# Fitting a Minibinder to an SRPBCC Family Protein

How can a small protein cover a greasy surface bordered by arginines while also satisfying the backbone of an exposed strand? That was the chemical problem posed by this site on an SRPBCC family protein from Cellulomonas.

The target sequence was: MATPAGPAVSISRTLPLDASDAWALLSDVRNHARWIPMTRIEVRGLPLAAGSKVIATSGPFATRGTPGLQDRMRLDRLEPPTAQAAGVAVFTKVGPLLLGTAEVRVAALGAGTSRATWVEDVHLAGPLPAALTRRVLAPVLAGMVRFALWRVAREVAATR

The starting binder, 64 residues long, was: SSEEYERKLREILRQLEALSPELRQAAREDHDAEVEVAGGIRYTARSLFDPFLAFFAIIAVRQL

Folding the sequences together gives this model.
Amino acid sequence: MATPAGPAVSISRTLPLDASDAWALLSDVRNHARWIPMTRIEVRGLPLAAGSKVIATSGPFATRGTPGLQDRMRLDRLEPPTAQAAGVAVFTKVGPLLLGTAEVRVAALGAGTSRATWVEDVHLAGPLPAALTRRVLAPVLAGMVRFALWRVAREVAATR
Amino acid sequence: SSEEYERKLREILRQLEALSPELRQAAREDHDAEVEVAGGIRYTARSLFDPFLAFFAIIAVRQL
């Protein structure tokens, strides 16, 4: 069975920030902990650069340091926006359970305005077919990303 | 222990209950978007938050 074209989840939102400010906000993955509920984020290899390692741990007590579902990632690309190109951060998920990629893009839209795009393309390790687990995870991740970007927009509006 | 289990359960329910109103607010403010996921399955913005909340409930139960 052919895999459908395009990523499993791609959600975009316009922000009232120029691209440089939106990039600073979104590309620092430590900020994601305040947008994704019940999640803490740990980073090894600061300052953030290609090769940095990121662990997002999710669960009801995760913000207090307890164990949870781990999303272990390696940052593979971290390229700030220019006038001609969107900024892009690419993370590869390395397990133990979650595999695939996450991506954040920030493109300029004009003075004081930018477009953030967040991609999650995730499947589970293990014996189940990757295409099936990808399909099952997609609505969960889409809900997460949509909510996270809503929280970003609310945070930006409160600080203007 | 039974007391520890009950305390953990109450806290999990509190966190989920607190998250649910915020998810409803997000759904109200972000109307009627169709999101294409997993090879063309379409969802409304409102329908996506139920699976997301259910996912966290499942994770929470596994920690009991």

Each step made one mutation in the template, meaning the best binder so far, and only improvements were carried forward. All structures and changes in binding were computed, and none was measured at the bench.

## 1. Serine in place of Glu36

Glu36, on the binder's strand, only grazed the target's Ala8. Serine was predicted to be neutral, and the template stayed as it was.

Ser36 made a backbone hydrogen bond with target Ser10, while binder Glu34 paired with target Ser12 and formed a salt bridge with target Arg115. Binder Phe55 lost target Leu69, which may have offset those gains.

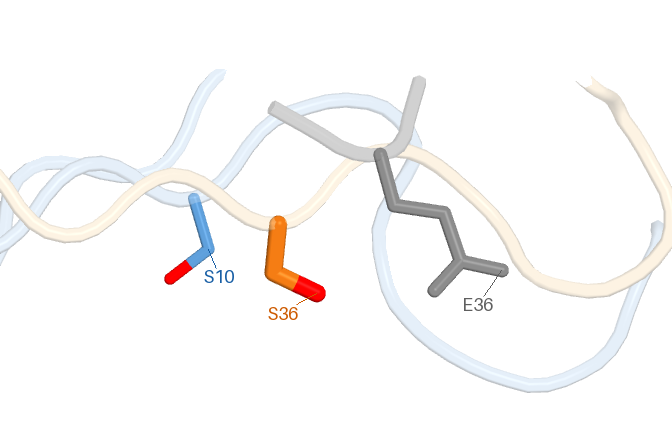
Serine in place of Glu36 near target Ser10, with the old side chain gray, the new one orange and the target blue. In every panel, a dashed line is a polar contact in that particular model; the discussion ignores those that don't recur across predictions.

## 2. Tyrosine in place of Leu23

In the first helix, Leu23 rested against the target's Phe147. With tyrosine there, predicted affinity fell.

The binder could not be placed reliably, so there were no new contacts to interpret. The larger ring may simply have lacked room.

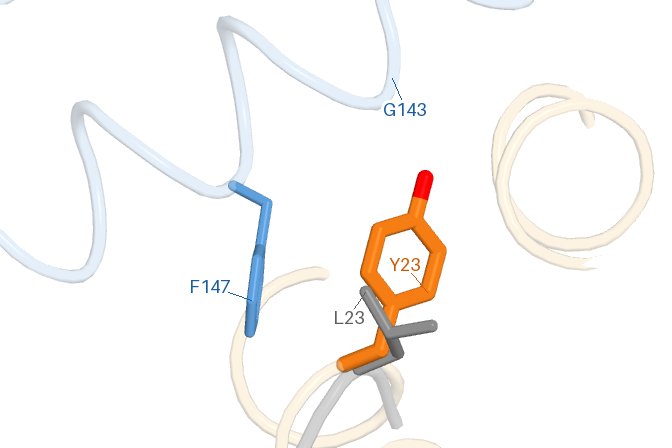
Tyrosine in place of Leu23, with target Gly143 and Phe147.

## 3. Valine in place of Phe55

Phe55, in the second helix, covered the target's Leu69 and Val140. Valine left predicted affinity about the same.

The binder shifted, bringing Val55 against target Pro37. Binder Ile58 took over target Val140, and binder Arg62 reached target Leu69, although some contacts elsewhere disappeared. Neighbours apparently compensated for the missing ring.

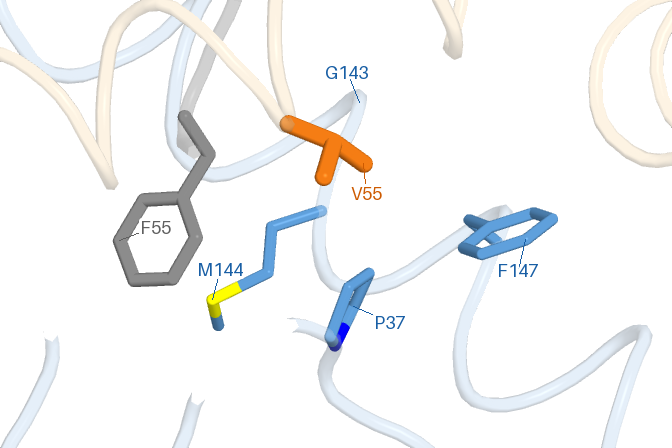
Valine in place of Phe55, with the old binder laid onto the new pose beside target Pro37, Gly143, Met144 and Phe147.

## 4. Arginine in place of Pro51

Pro51 sat within the second helix, touching the target's Pro139. Arginine was predicted to improve binding greatly, and this design became the template.

Arg51 still touched target Pro139. Elsewhere, binder Glu34 gained a backbone hydrogen bond to target Ser12 and a salt bridge to target Arg115, while some packing on the target's Phe147 and Trp150 was lost. Proline lacks the amide hydrogen that helices use for bonding, so its removal may have let the helix and nearby strand settle better.

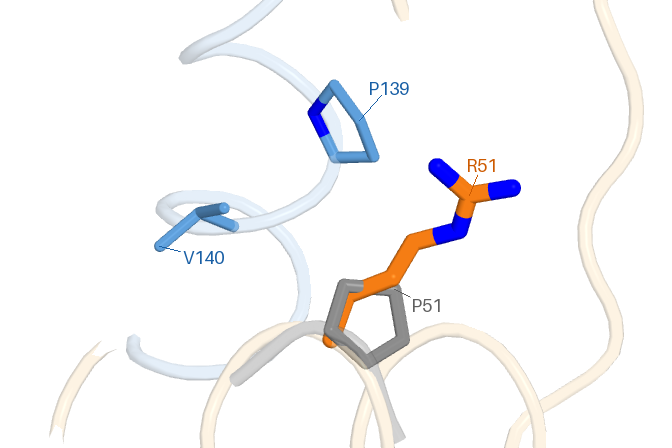
Arginine in place of Pro51, with target Pro139 and Val140.

## 5. Valine in place of Glu29

Glu29, at the end of the first helix, formed a hydrogen bond with the target's Trp150. The valine variant underperformed in silico.

Val29 lay against the same tryptophan but could not accept a hydrogen bond. That loss, or valine's poor fit in helices, probably outweighed the packing.

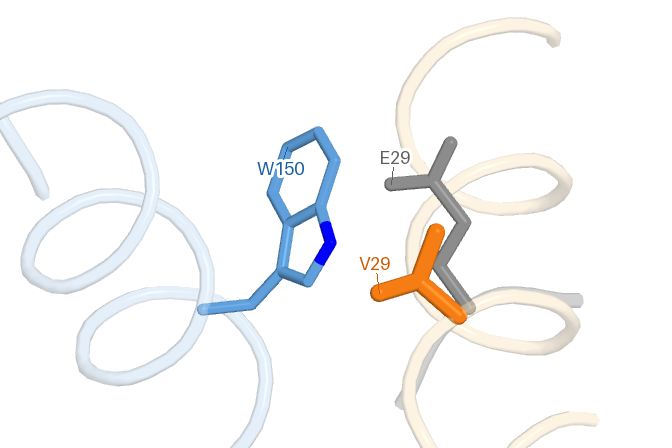
Valine in place of Glu29, with target Trp150.

## 6. Tyrosine in place of Ile12

From the first helix, Ile12 contacted Pro60 and Phe61 in a target loop. Predicted affinity hardly moved with tyrosine.

Tyr12 kept target Pro60 and exchanged target Phe61 for Met38, while binder Ala60 lost its contact with the loop. It looked like an even trade.

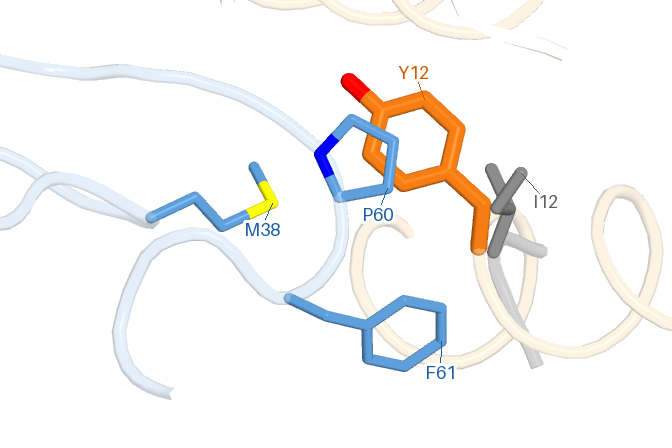
Tyrosine in place of Ile12, with target Met38, Pro60 and Phe61.

## 7. Histidine in place of Phe52

Phe52, in the second helix, nestled against the target's Pro37, Gly143 and Met144. Histidine was predicted to be strongly deleterious.

Of those partners only Gly143 remained, and binder Glu11 lost its salt bridge with target Arg64. The smaller, more polar ring was probably a poor match for this nonpolar patch.

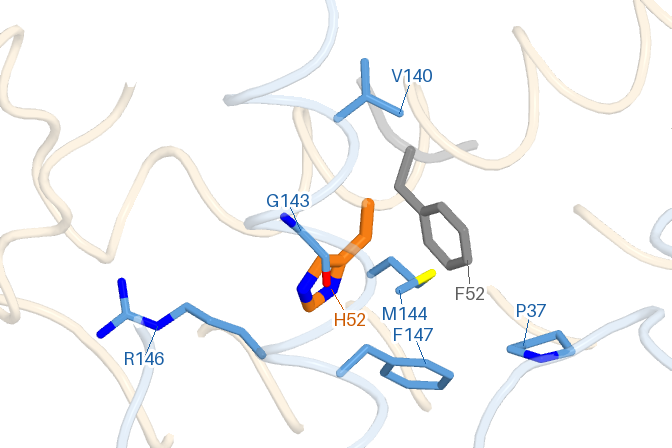
Histidine in place of Phe52, with target residues including Pro37, Gly143 and Met144.

## 8. Glutamine in place of Phe56

One helical turn along, Phe56 touched the target's Pro37, Met38 and Ser58. Glutamine performed about as well as the template in silico and was not kept.

Gln56 retained only target Met38. The binder's strand lost its backbone bonds to target Ser10 and Ser12, but new contacts formed with the target's Pro139, Arg146 and Trp150, perhaps balancing the losses.

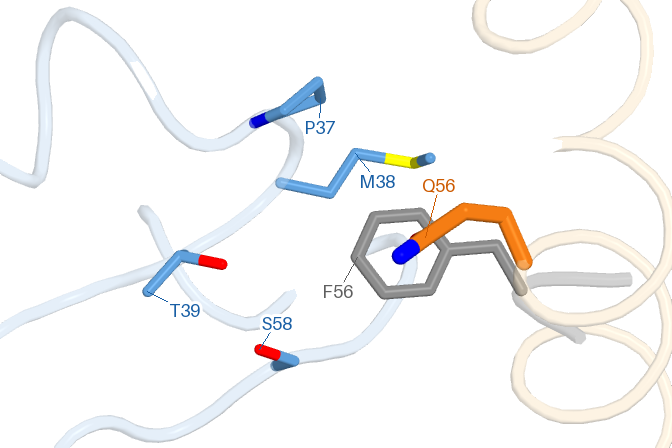
Glutamine in place of Phe56, with target Pro37, Met38, Thr39 and Ser58.

## 9. Phenylalanine in place of Leu48

Leu48, in the second helix, leaned on the target's Pro139 and Ala142. Phenylalanine was predicted to impair binding.

The ring kept both partners, but binder Val37 came away from target Ala138. The extra bulk may have displaced the neighbouring strand.

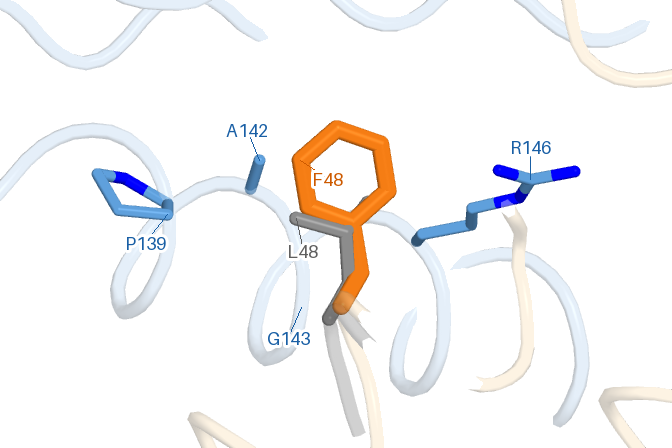
Phenylalanine in place of Leu48, with target Pro139, Ala142, Gly143 and Arg146.

## 10. Serine in place of Glu36

In the template carrying Arg51, Glu36 already shared a backbone hydrogen bond with the target's Ser10. Predicted affinity rose with serine, and the mutation was kept.

Ser36 made the same bond, so the contacts did not explain the gain. The mutation had been neutral in step 1, which suggested that its value depended on the residue at binder position 51.

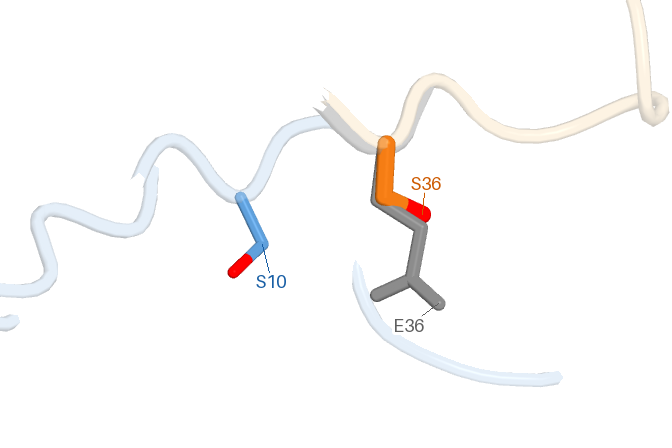
Serine in place of Glu36, with target Ser10.

## 11. Glutamine in place of Phe56

With Ser36 in the template, Phe56 lay against the target's Met38 and Ser58. Glutamine was predicted to be beneficial and joined the template.

Gln56 again touched only target Met38, but the strand pairing lost in step 8 survived. Ser36 may have made that pairing more tolerant, although no new contact accounted for the improvement.

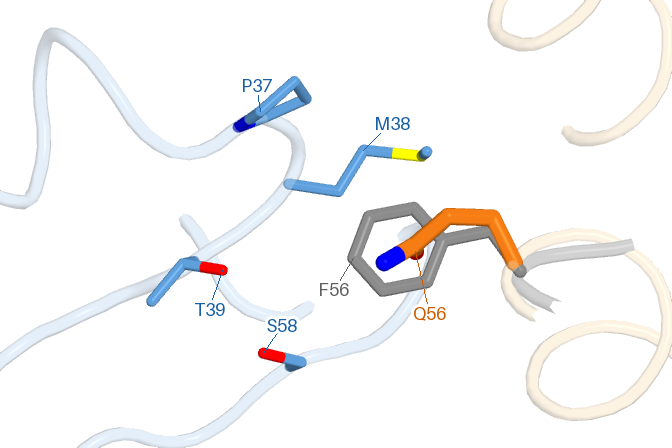
Glutamine in place of Phe56, beside target Pro37, Met38, Thr39 and Ser58.

## 12. Tyrosine in place of Ala26

Ala26, in the first helix, was tucked against the target's Phe147 and Trp150. Predicted affinity decreased sharply with tyrosine.

Tyr26 touched both rings and also target Arg146. However, binder Leu19 lost target Pro37 and Phe147, and binder Ala33 lost target Arg146. The large side chain probably propped the helix away from a surface that a methyl group had let it approach.

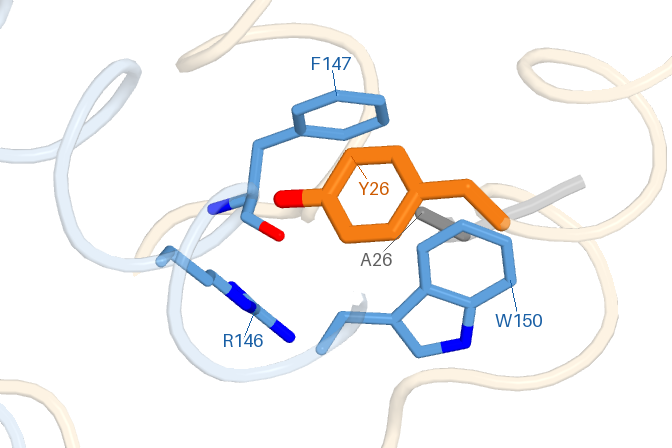
Tyrosine in place of Ala26, with target Arg146, Phe147 and Trp150.

## 13. Proline in place of Arg51

Arg51 contacted the target's Pro139, and this mutation restored the starting residue. The variant underperformed the template in silico by a wide margin.

Pro51 touched both Pro139 and Val140 of the target, but binder Ile59 lost target Leu69 and binder Ala33 lost target Arg146. As in step 4, an effect on helix shape seemed plausible, although a contribution from arginine itself could not be excluded.

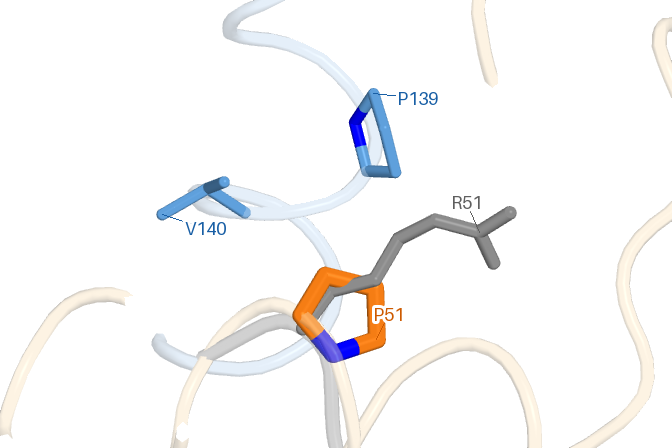
Proline in place of Arg51, with target Pro139 and Val140.

## 14. Lysine in place of Leu9

Leu9, early in the first helix, had no lasting contact with the target. Lysine increased predicted affinity and was carried forward.

Lys9 had no lasting contact either, so the interface offered no explanation. A charged side chain may have suited the binder's own surface better.

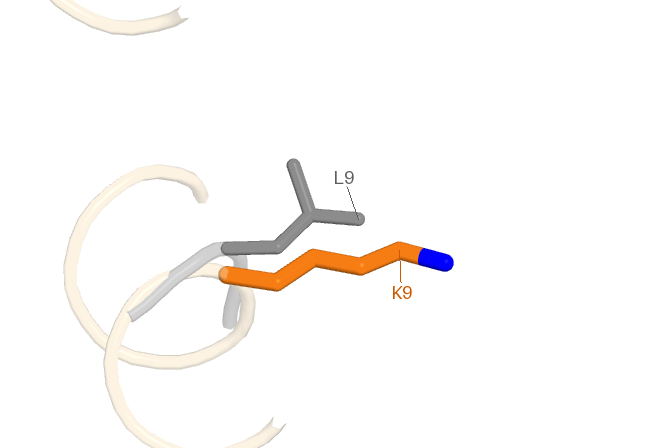
Lysine in place of Leu9, with no target residue close enough to be drawn.

## 15. Alanine in place of Val37

Val37 reached from the binder's strand to the target's Ala138. Alanine was predicted to impair binding severely.

Ala37 merely brushed target Pro7 and Ala138. Binder Glu34 lost its links to target Ser12 and Arg115, and binder Asp30 lost its backbone hydrogen bond to target Arg146. Valine's branched side chain probably both anchored the strand and favored its extended shape.

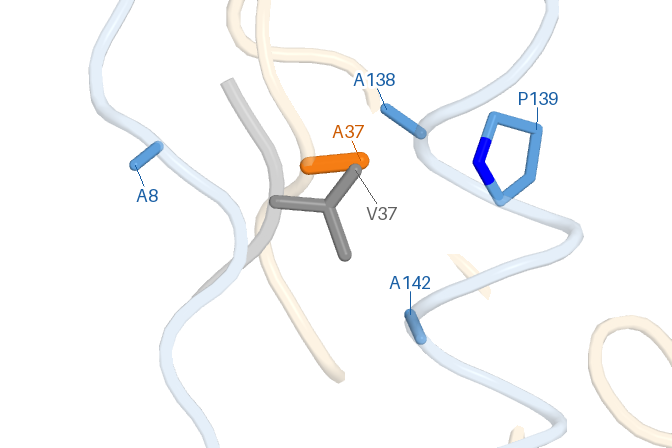
Alanine in place of Val37, with target Ala8, Ala138, Pro139 and Ala142.

## 16. Lysine in place of Arg62

Arg62, near the end of the second helix, made no persistent contact with the target. Lysine was predicted to be neutral and was not adopted.

Lys62 likewise found no regular partner, though binder Gln56 picked up a contact with target Met38. Keeping the same charge outside the interface presumably changed little.

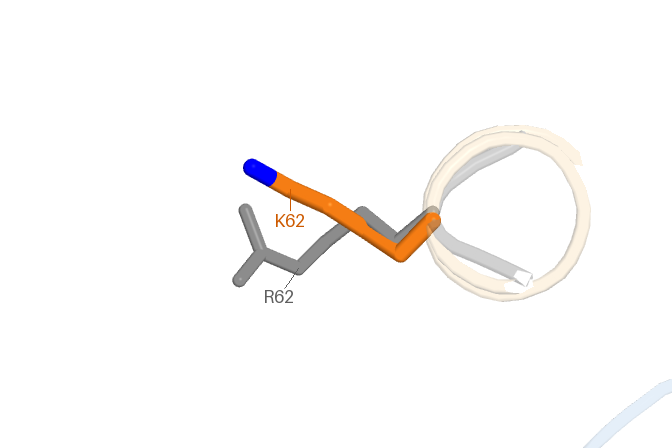
Lysine in place of Arg62, with no target residue near enough to show.

## The resulting design and what the predictions favored

The best design came from step 14 and far outperformed the start in silico. It carried lysine in place of Leu9, serine in place of Glu36, arginine in place of Pro51 and glutamine in place of Phe56.

Its sequence was: SSEEYERKKREILRQLEALSPELRQAAREDHDAEVSVAGGIRYTARSLFDRFLAFQAIIAVRQL

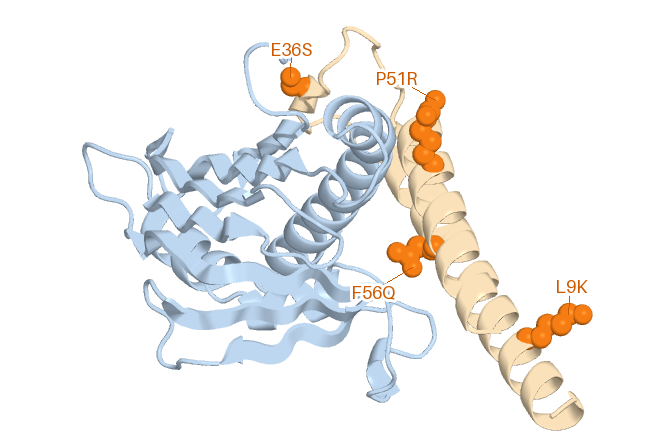
The whole final complex, with the target pale blue, the binder pale orange and the side chains that differ from the start as orange spheres.

The predictions favored nonpolar side chains of closely matched size along the target's helix. On the binder, that meant phenylalanine at 52 against target Pro37, Gly143 and Met144, leucine at 48 against target Pro139 and Ala142, and leucine at 23 with a small alanine at 26 against target Phe147. Binder positions 12, 55 and 56 were more forgiving.

Beside this core, the favored binder paired its backbone with the target's Ala8, Ser10 and Ser12, with serine at 36 and an anchoring valine at 37. Its acidic Glu11, Glu22, Asp30 and Glu34 met the target's arginines, although no step mutated them.

The models argued against extra bulk at binder positions 23, 26 and 48, a polar ring at 52, valine at 29, a trimmed side chain at 37 and proline at 51. None of the retained mutations gave its own residue a new target partner, so the predictions appeared to favor preserving the core contacts while improving the binder that presented them.